# Reading a Helical Face: Nanobody Replacements on an Anti-Sigma-Factor Antagonist

The surface covered here is mostly helical and mostly greasy: leucines, alanines, valines and a tryptophan, with a serine near one side and a cluster of charged and polar side chains near another. It belongs to an anti-sigma-factor antagonist from unclassified Candidatus Kentron, and the sequence shown may be one domain of a longer protein. Such proteins typically bind anti-sigma factors and so help free sigma factors to switch on bacterial genes.

Everything below, structures and binding effects alike, is computed, and none of it has been measured. Whether any of these designs binds in reality is unknown.

Target sequence: MTEPASMAELQAMGKGKFSLSGELTFTSVASLWRKGEYPFPNTNRVALDLSEVIHSDSAGLALMVEWLRQSKTRDAIIEIHNIPKQMLSLARTAGIDFLLEMPEPKSQE

Starting nanobody: DVQLVESGGGLVQPGGSLRLSCAASESGFLDGALAWYRQGPGEQRELVAVIIAERLADYADSVKGRFTISRDNAKNMVYLLMSNLRPEDTAVYYCNRFLDGPWGQGTQVTVSS

Residues are numbered sequentially along each chain, not by an antibody scheme. In the starting model, the nanobody's I52 and F98 reach the greasy centre, around the target's A62. R55 and L56 lie near A94, D58 meets S58, and D100 sits close to E37, another acid. Each candidate below changes the current lead, which at first is this starting design.

## 1. A33F + R55T

What happens if A33, in CDR1, becomes a large aromatic while R55, in CDR2, becomes a small polar residue? In the current lead, A33 rests against the target's A62 and R55 against A94.

The pair is predicted to impair binding severely, so the lead stays as it is. The model offers no trustworthy placement for either new side chain, so contacts cannot explain the result. Phenylalanine's bulk may crowd the space beside A62, but the two replacements are not separated.

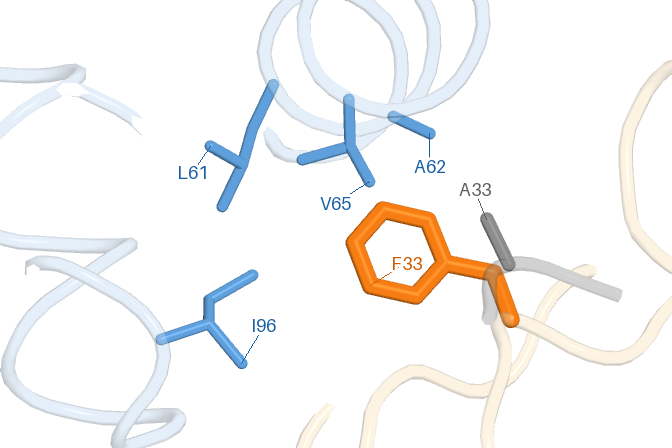
Close-up of A33F, with the old side chain in gray, the new one in orange and target residues L61, A62, V65 and I96 in blue. These views use one predicted model apiece and draw its polar contacts as dashes; the text counts only contacts that most of the models share.

## 2. L56Y + Y59L + G101N

Can three replacements in two loops work together? In CDR2, L56 covers the target's L90 and A94, while Y59 only grazes F26. In CDR3, G101 has no steady contact.

This candidate is predicted to be beneficial, a clear gain, and all three replacements carry forward. Y56 now touches S58 and A94, L59 still grazes F26, and N101 lightly meets W33. Nearby, I52 gains V65, A60 gains F26 and R97 gains E66. Tyrosine may suit a spot that is part greasy, part polar, though the credit belongs to the trio.

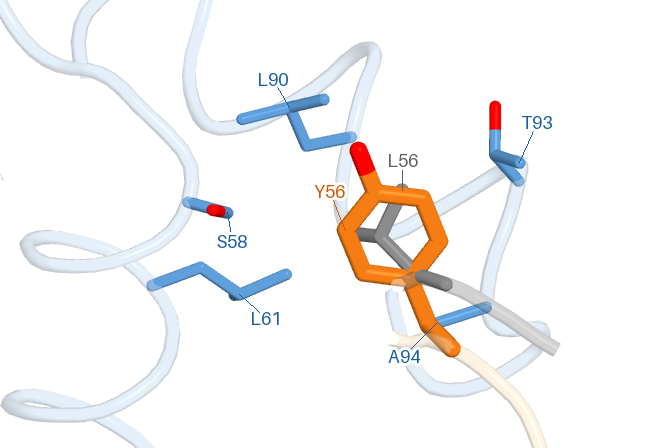
Close-up of L56Y, with target residues S58, L61, L90, T93 and A94.

## 3. D58N

Does D58, in CDR2, need its charge? It lies against the target's F26 and S58 and hydrogen-bonds to S58. Asparagine is nearly the same size and still polar, but neutral.

The model predicts a large loss, and D58 stays. No reliable pose emerges, so the new contacts are unknown. Since size barely changes, the missing negative charge is the likeliest culprit.

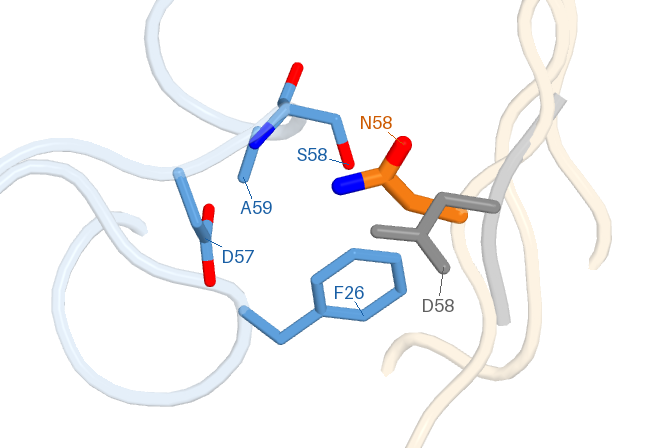
Close-up of D58N, laid onto the earlier design's pose, with target residues F26, D57, S58 and A59.

## 4. R55I

Would a greasy side chain do better at position 55? In the current lead, R55 in CDR2 makes only light contact with the target's A94 and G95.

Binding is predicted to suffer badly, and the lead keeps R55. Again the model finds no dependable pose. Isoleucine has no polar group in its side chain, which may matter here, but no contacts are available to confirm it.

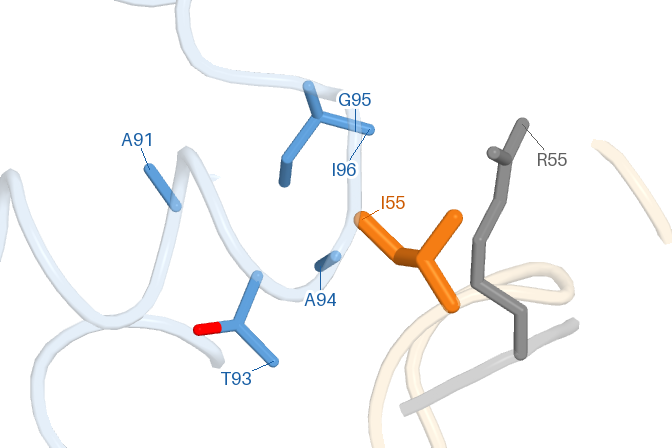
Close-up of R55I, laid onto the earlier design's pose, with target residues A91, T93, A94, G95 and I96.

## 5. D100H

What if the acid at position 100 gives way to histidine? D100, in CDR3, sits close to the target's E37, so two negative charges face each other.

The replacement is predicted to improve binding clearly, and H100 joins the lead. It hydrogen-bonds to E37, E66 and Q70 and also lies against both glutamates, while neighbouring L99 loses its contact with L63. Removing the repulsion between acids is a plausible reason for the gain.

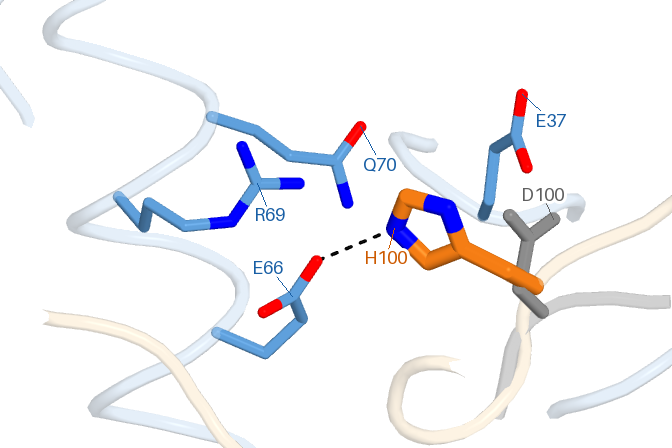
Close-up of D100H, with target residues E37, E66, R69 and Q70.

## 6. D58T + N101K

Could a smaller hydroxyl side chain replace D58 while a positive charge enters at 101? D58 still touches F26 and hydrogen-bonds to S58. N101, in CDR3, hydrogen-bonds to the target's E37 through its own backbone.

A large predicted loss follows, and neither replacement is kept. With no trustworthy pose, the contacts say little. Threonine lacks aspartate's charge, which may contribute, but N101K changes at the same time.

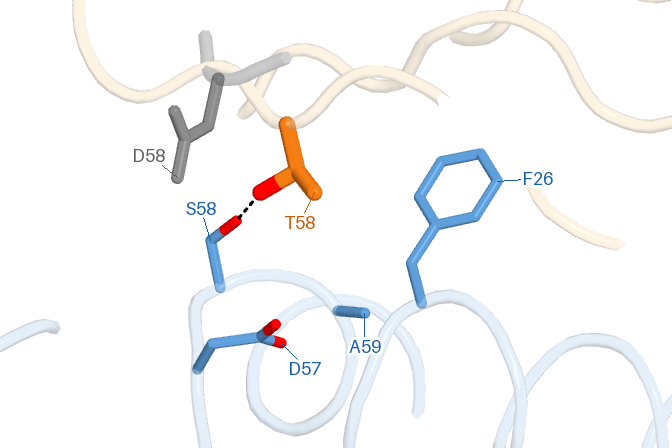
Close-up of D58T, with target residues F26, D57, S58 and A59.

## 7. I52Y + L59I

How much room is there around I52? This CDR2 residue lies among the target's L61, A62, V65 and I96. The second replacement, at L59, swaps one greasy side chain for another at a position that only brushes F26.

The pair is predicted to be strongly deleterious, so I52 and L59 remain. The model settles on no dependable pose. Tyrosine is larger and more polar than isoleucine, and may fit this greasy patch poorly.

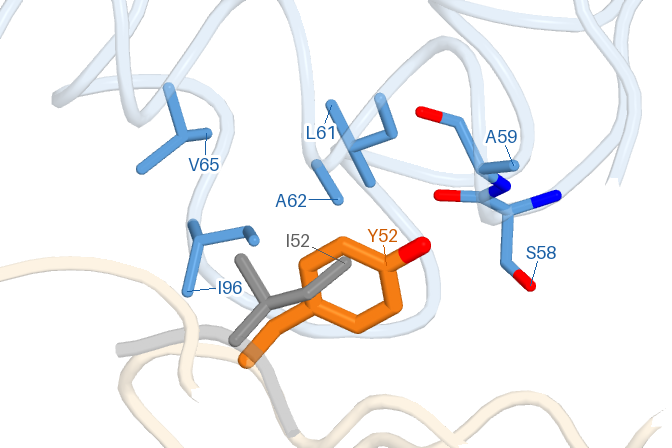
Close-up of I52Y, laid onto the earlier design's pose, with target residues S58, A59, L61, A62, V65 and I96.

## 8. Y56K + F98Y

Can the interface accept a charge at 56 and an extra hydroxyl at 98? Y56 touches the target's S58, L90 and A94. F98, in CDR3, reaches V29, A59, A62, L63 and E66.

Binding is predicted to drop sharply, and the lead is unchanged. K56 keeps L90 and A94 but loses S58. Y98 gains a hydrogen bond to the backbone of A59 yet lets go of E66. Elsewhere, I52 loses V65, R45 loses W33, and A33's backbone bond to E66 disappears. Placing more polar groups against a greasy surface may be costly, but the two effects cannot be split.

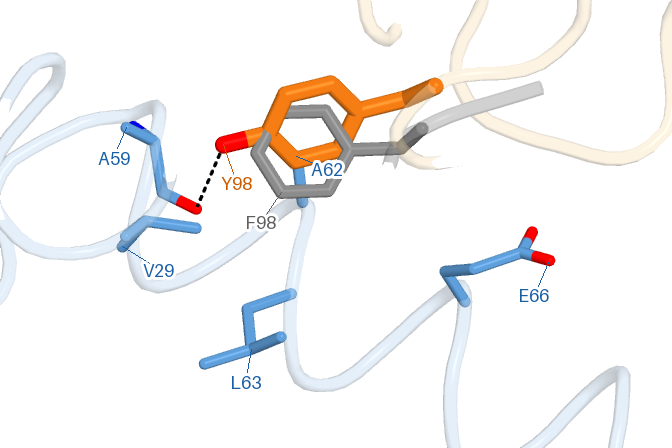
Close-up of F98Y, with target residues V29, A59, A62, L63 and E66.

## 9. D58Y

What if position 58 receives a large aromatic instead? D58 still lies against F26 and S58 and hydrogen-bonds to the latter.

The prediction is a large loss, so D58 stays in place. No reliable pose is available to show why. Tyrosine both removes the charge and adds considerable bulk, and either could be responsible.

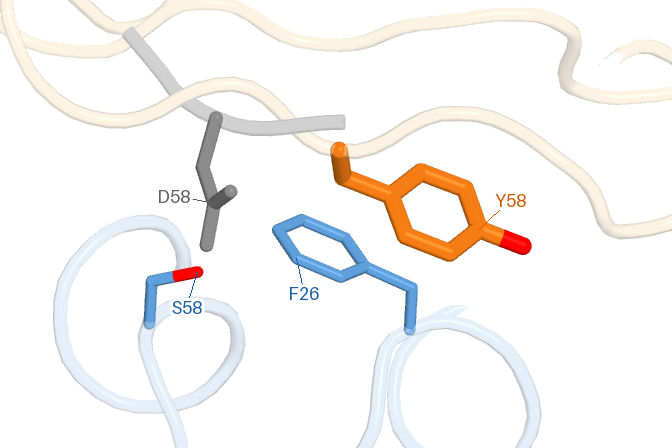
Close-up of D58Y, with target residues F26 and S58.

## 10. Y56S + D58G + R97F

Is it possible to trim two CDR2 side chains and put an aromatic in CDR3? Y56 covers S58, L90 and A94. D58 holds S58 and touches F26. R97 lies against the target's E66 and R69, the latter carrying the same charge.

This candidate is predicted to be much weaker, and none of it is adopted. S56 keeps only A94, G58 merely grazes F26 and S58, and F97 keeps R69 but not E66. H100 gains a hydrogen bond to R69 but loses Q70. Less side chain in CDR2 probably means less grip, though three changes are mixed here.

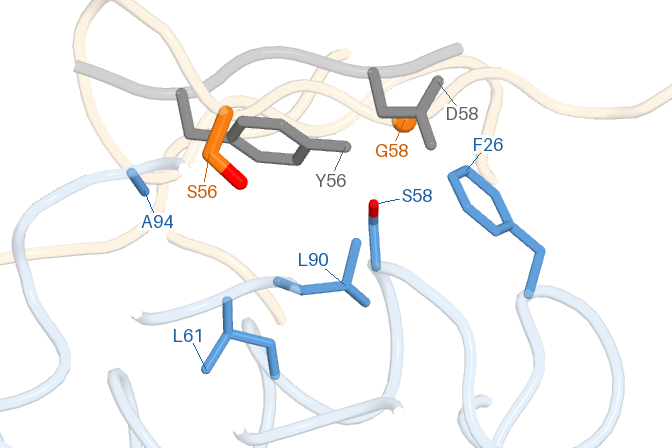
Close-up of Y56S and D58G, with target residues F26, S58, L61, L90 and A94.

## 11. R55Y + Y56L

Would an aromatic work better at 55, with leucine back at 56? In the current lead, R55 lies against the target's I96 and its side chain hydrogen-bonds to the backbone of G95. Y56 touches S58, L90 and A94.

A large loss is predicted, and the lead holds. Y55 rests on A94 without the bond to G95, and L56 keeps L90 and A94 but not S58. I52 also loses V65. Leucine cannot hydrogen-bond through its side chain, a possible handicap near S58, but Y55 may matter just as much.

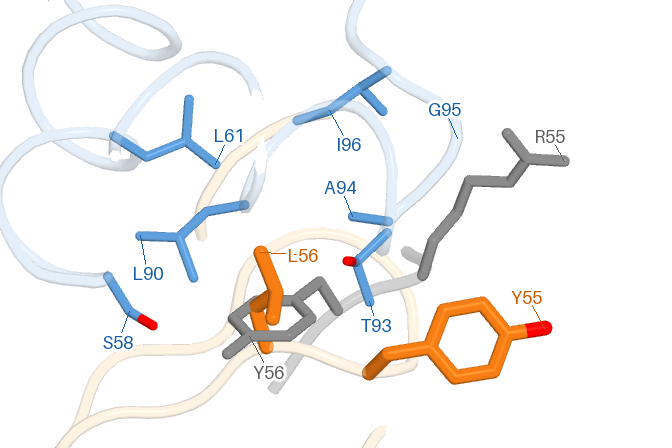
Close-up of Y56L and R55Y, with target residues S58, L61, L90, T93, A94, G95 and I96.

## 12. Y56R + L99F

Can arginine serve at 56 while a larger greasy residue fills position 99? Y56 makes the same three contacts as before. L99, in CDR3, only skims the target's V29, W33, E37 and L63.

Together they are predicted to impair binding, a plain loss, and are dropped. R56 hydrogen-bonds to S58 and keeps A94 but loses L90. F99 presses more firmly on V29, W33 and L63. Meanwhile R45 loses W33, and H100 loses its packing against E66 and its bond to Q70. The bulkier ring may disturb its neighbours, so more contact at one residue need not help the whole.

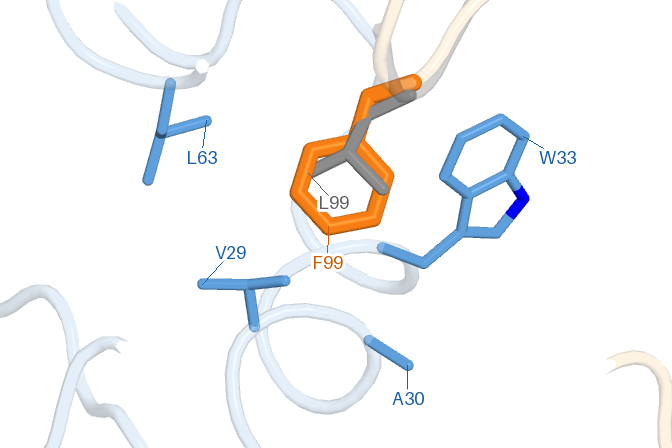
Close-up of L99F, with target residues V29, A30, W33 and L63.

## 13. L99A

What does L99 contribute by itself? It has only light contacts with V29, W33, E37 and L63, and alanine removes most of its side chain.

The result is a plain predicted loss, and L99 remains. A99 sits against W33, and R97 forms a salt bridge with E66, while H100 loses its bond to Q70. These contacts do not clearly explain the outcome; reduced greasy bulk is a reasonable guess.

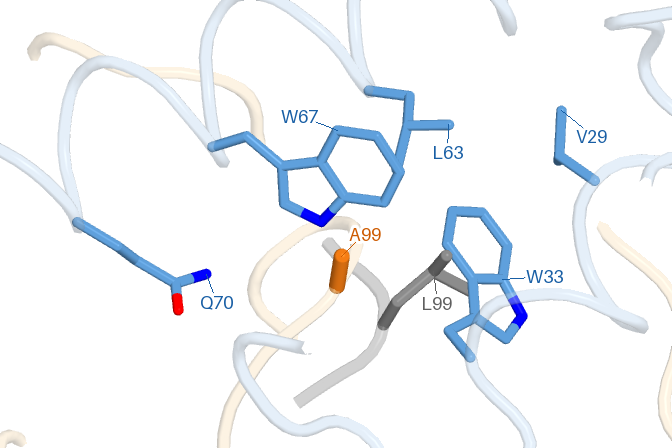
Close-up of L99A, with target residues V29, W33, L63, W67 and Q70.

## 14. A53R + R55S

What if arginine moves, in effect, from 55 to 53? A53, in CDR2, touches the target's I96. R55 lies against I96 and hydrogen-bonds to the backbone of G95.

The pair is predicted to be beneficial, a clear gain, and both replacements join the lead. R53 spreads over V65, I96 and L99, while S55 hydrogen-bonds to the backbone of A94. V50 gains S58 and A62, though Y56 loses L90. Arginine's longer side chain can cover more surface than alanine's, but the gain belongs to both changes.

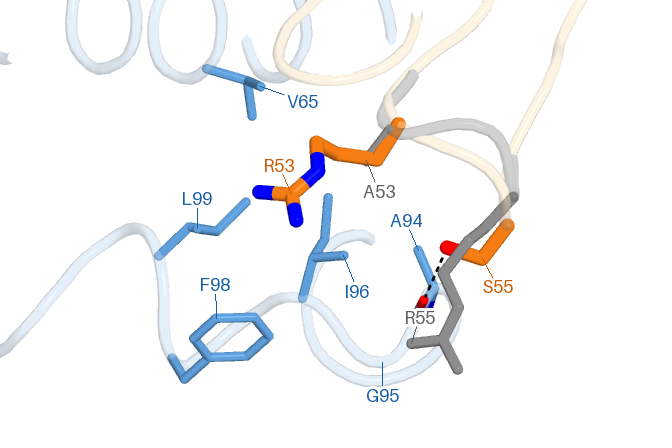
Close-up of A53R and R55S, with target residues V65, A94, G95, I96, F98 and L99.

## 15. I52M + L99M + N101K

Could flexible methionines replace two branched greasy residues, with lysine at 101? I52 lies against L61, A62 and V65, L99 against W33, and N101 lightly meets E37.

Binding is predicted to fall steeply, and all three are rejected. M52 loses V65, while M99 reaches L32, W33 and L63. K101 bonds to E37 through its backbone. R53 loses V65, R45 loses W33 and A33 loses its bond to E66. Methionine's flexibility may make it a poorer fit at 52, but the trio hides any single cause.

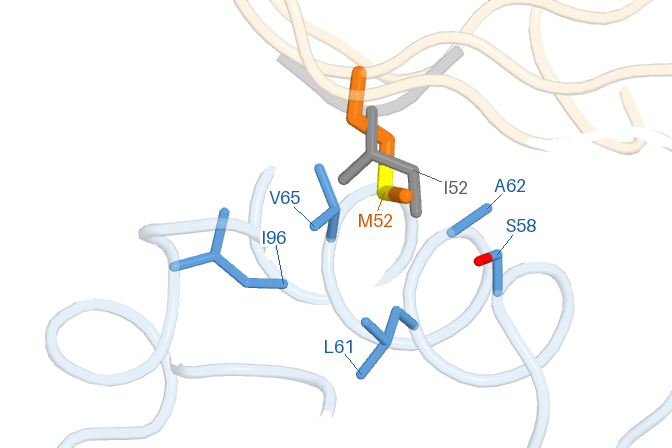
Close-up of I52M, with target residues S58, L61, A62, V65 and I96.

## 16. D31Y + H100K

Does a full positive charge beside the glutamates outdo histidine? H100 lies against E37 and E66 and hydrogen-bonds to E66 and Q70. D31, in CDR1, rests against the target's R69, its opposite in charge.

The pair is predicted to be deleterious, a plain loss, and the lead stands. K100 keeps only E37, and Y31 just grazes V65 and R69. Giving up the opposite charge beside R69 may hurt, as may the lost bonds at 100.

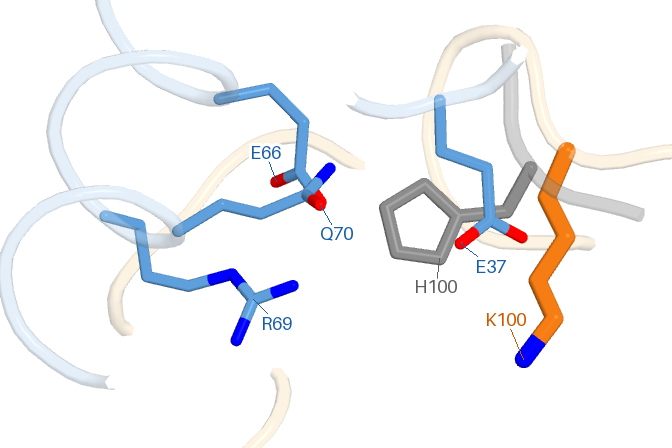
Close-up of H100K, with target residues E37, E66, R69 and Q70.

## The overall best

The best design is the lead from candidate 14. It differs from the start by L56Y, Y59L, G101N, D100H, A53R and R55S, and its predicted binding is far better.

Final design: DVQLVESGGGLVQPGGSLRLSCAASESGFLDGALAWYRQGPGEQRELVAVIIRESYADLADSVKGRFTISRDNAKNMVYLLMSNLRPEDTAVYYCNRFLHNPWGQGTQVTVSS

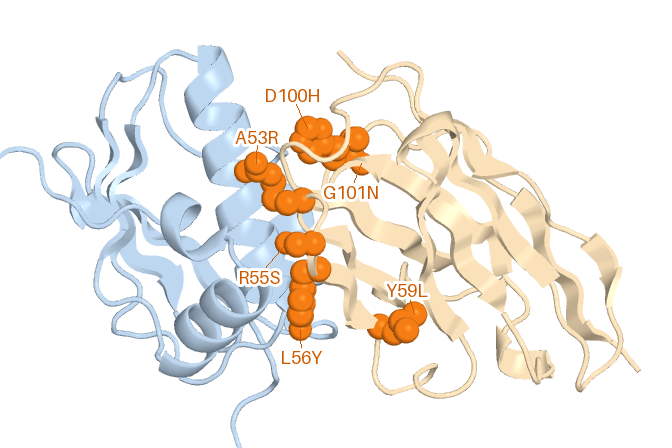
The whole final complex, with the target in pale blue, the binder in pale orange and the side chains that differ from the start as orange spheres.

## What this target wants from a binder

The predictions favor a greasy core edged with well-chosen polar groups. At the centre, I52 and F98 cover L61, A62, V65 and their neighbours. Tyrosine or methionine at 52, and tyrosine at 98, appear only in losing combinations, so the preference for the originals is likely but not isolated. L99 is better supported: trimming it to alanine is predicted to hurt on its own, and larger replacements bring no gain in combination.

Beside S58, the predictions favor keeping D58. Asparagine and tyrosine each fail alone, and threonine and glycine fail in company; all four lack the negative charge. At 56, tyrosine is favored over lysine, serine, leucine and arginine, though always alongside other changes.

Near A94 and G95, a small polar serine at 55 works together with a long arginine at 53. Isoleucine at 55 is predicted to be harmful by itself. Facing E37 and E66, histidine at 100 is clearly favored over aspartate, while lysine is doubtful because D31Y accompanies it.

What to avoid, then, is an acid at 100, a purely greasy side chain at 55 and the loss of the acid at 58. Adding bulk or polarity to the greasy centre also looks risky.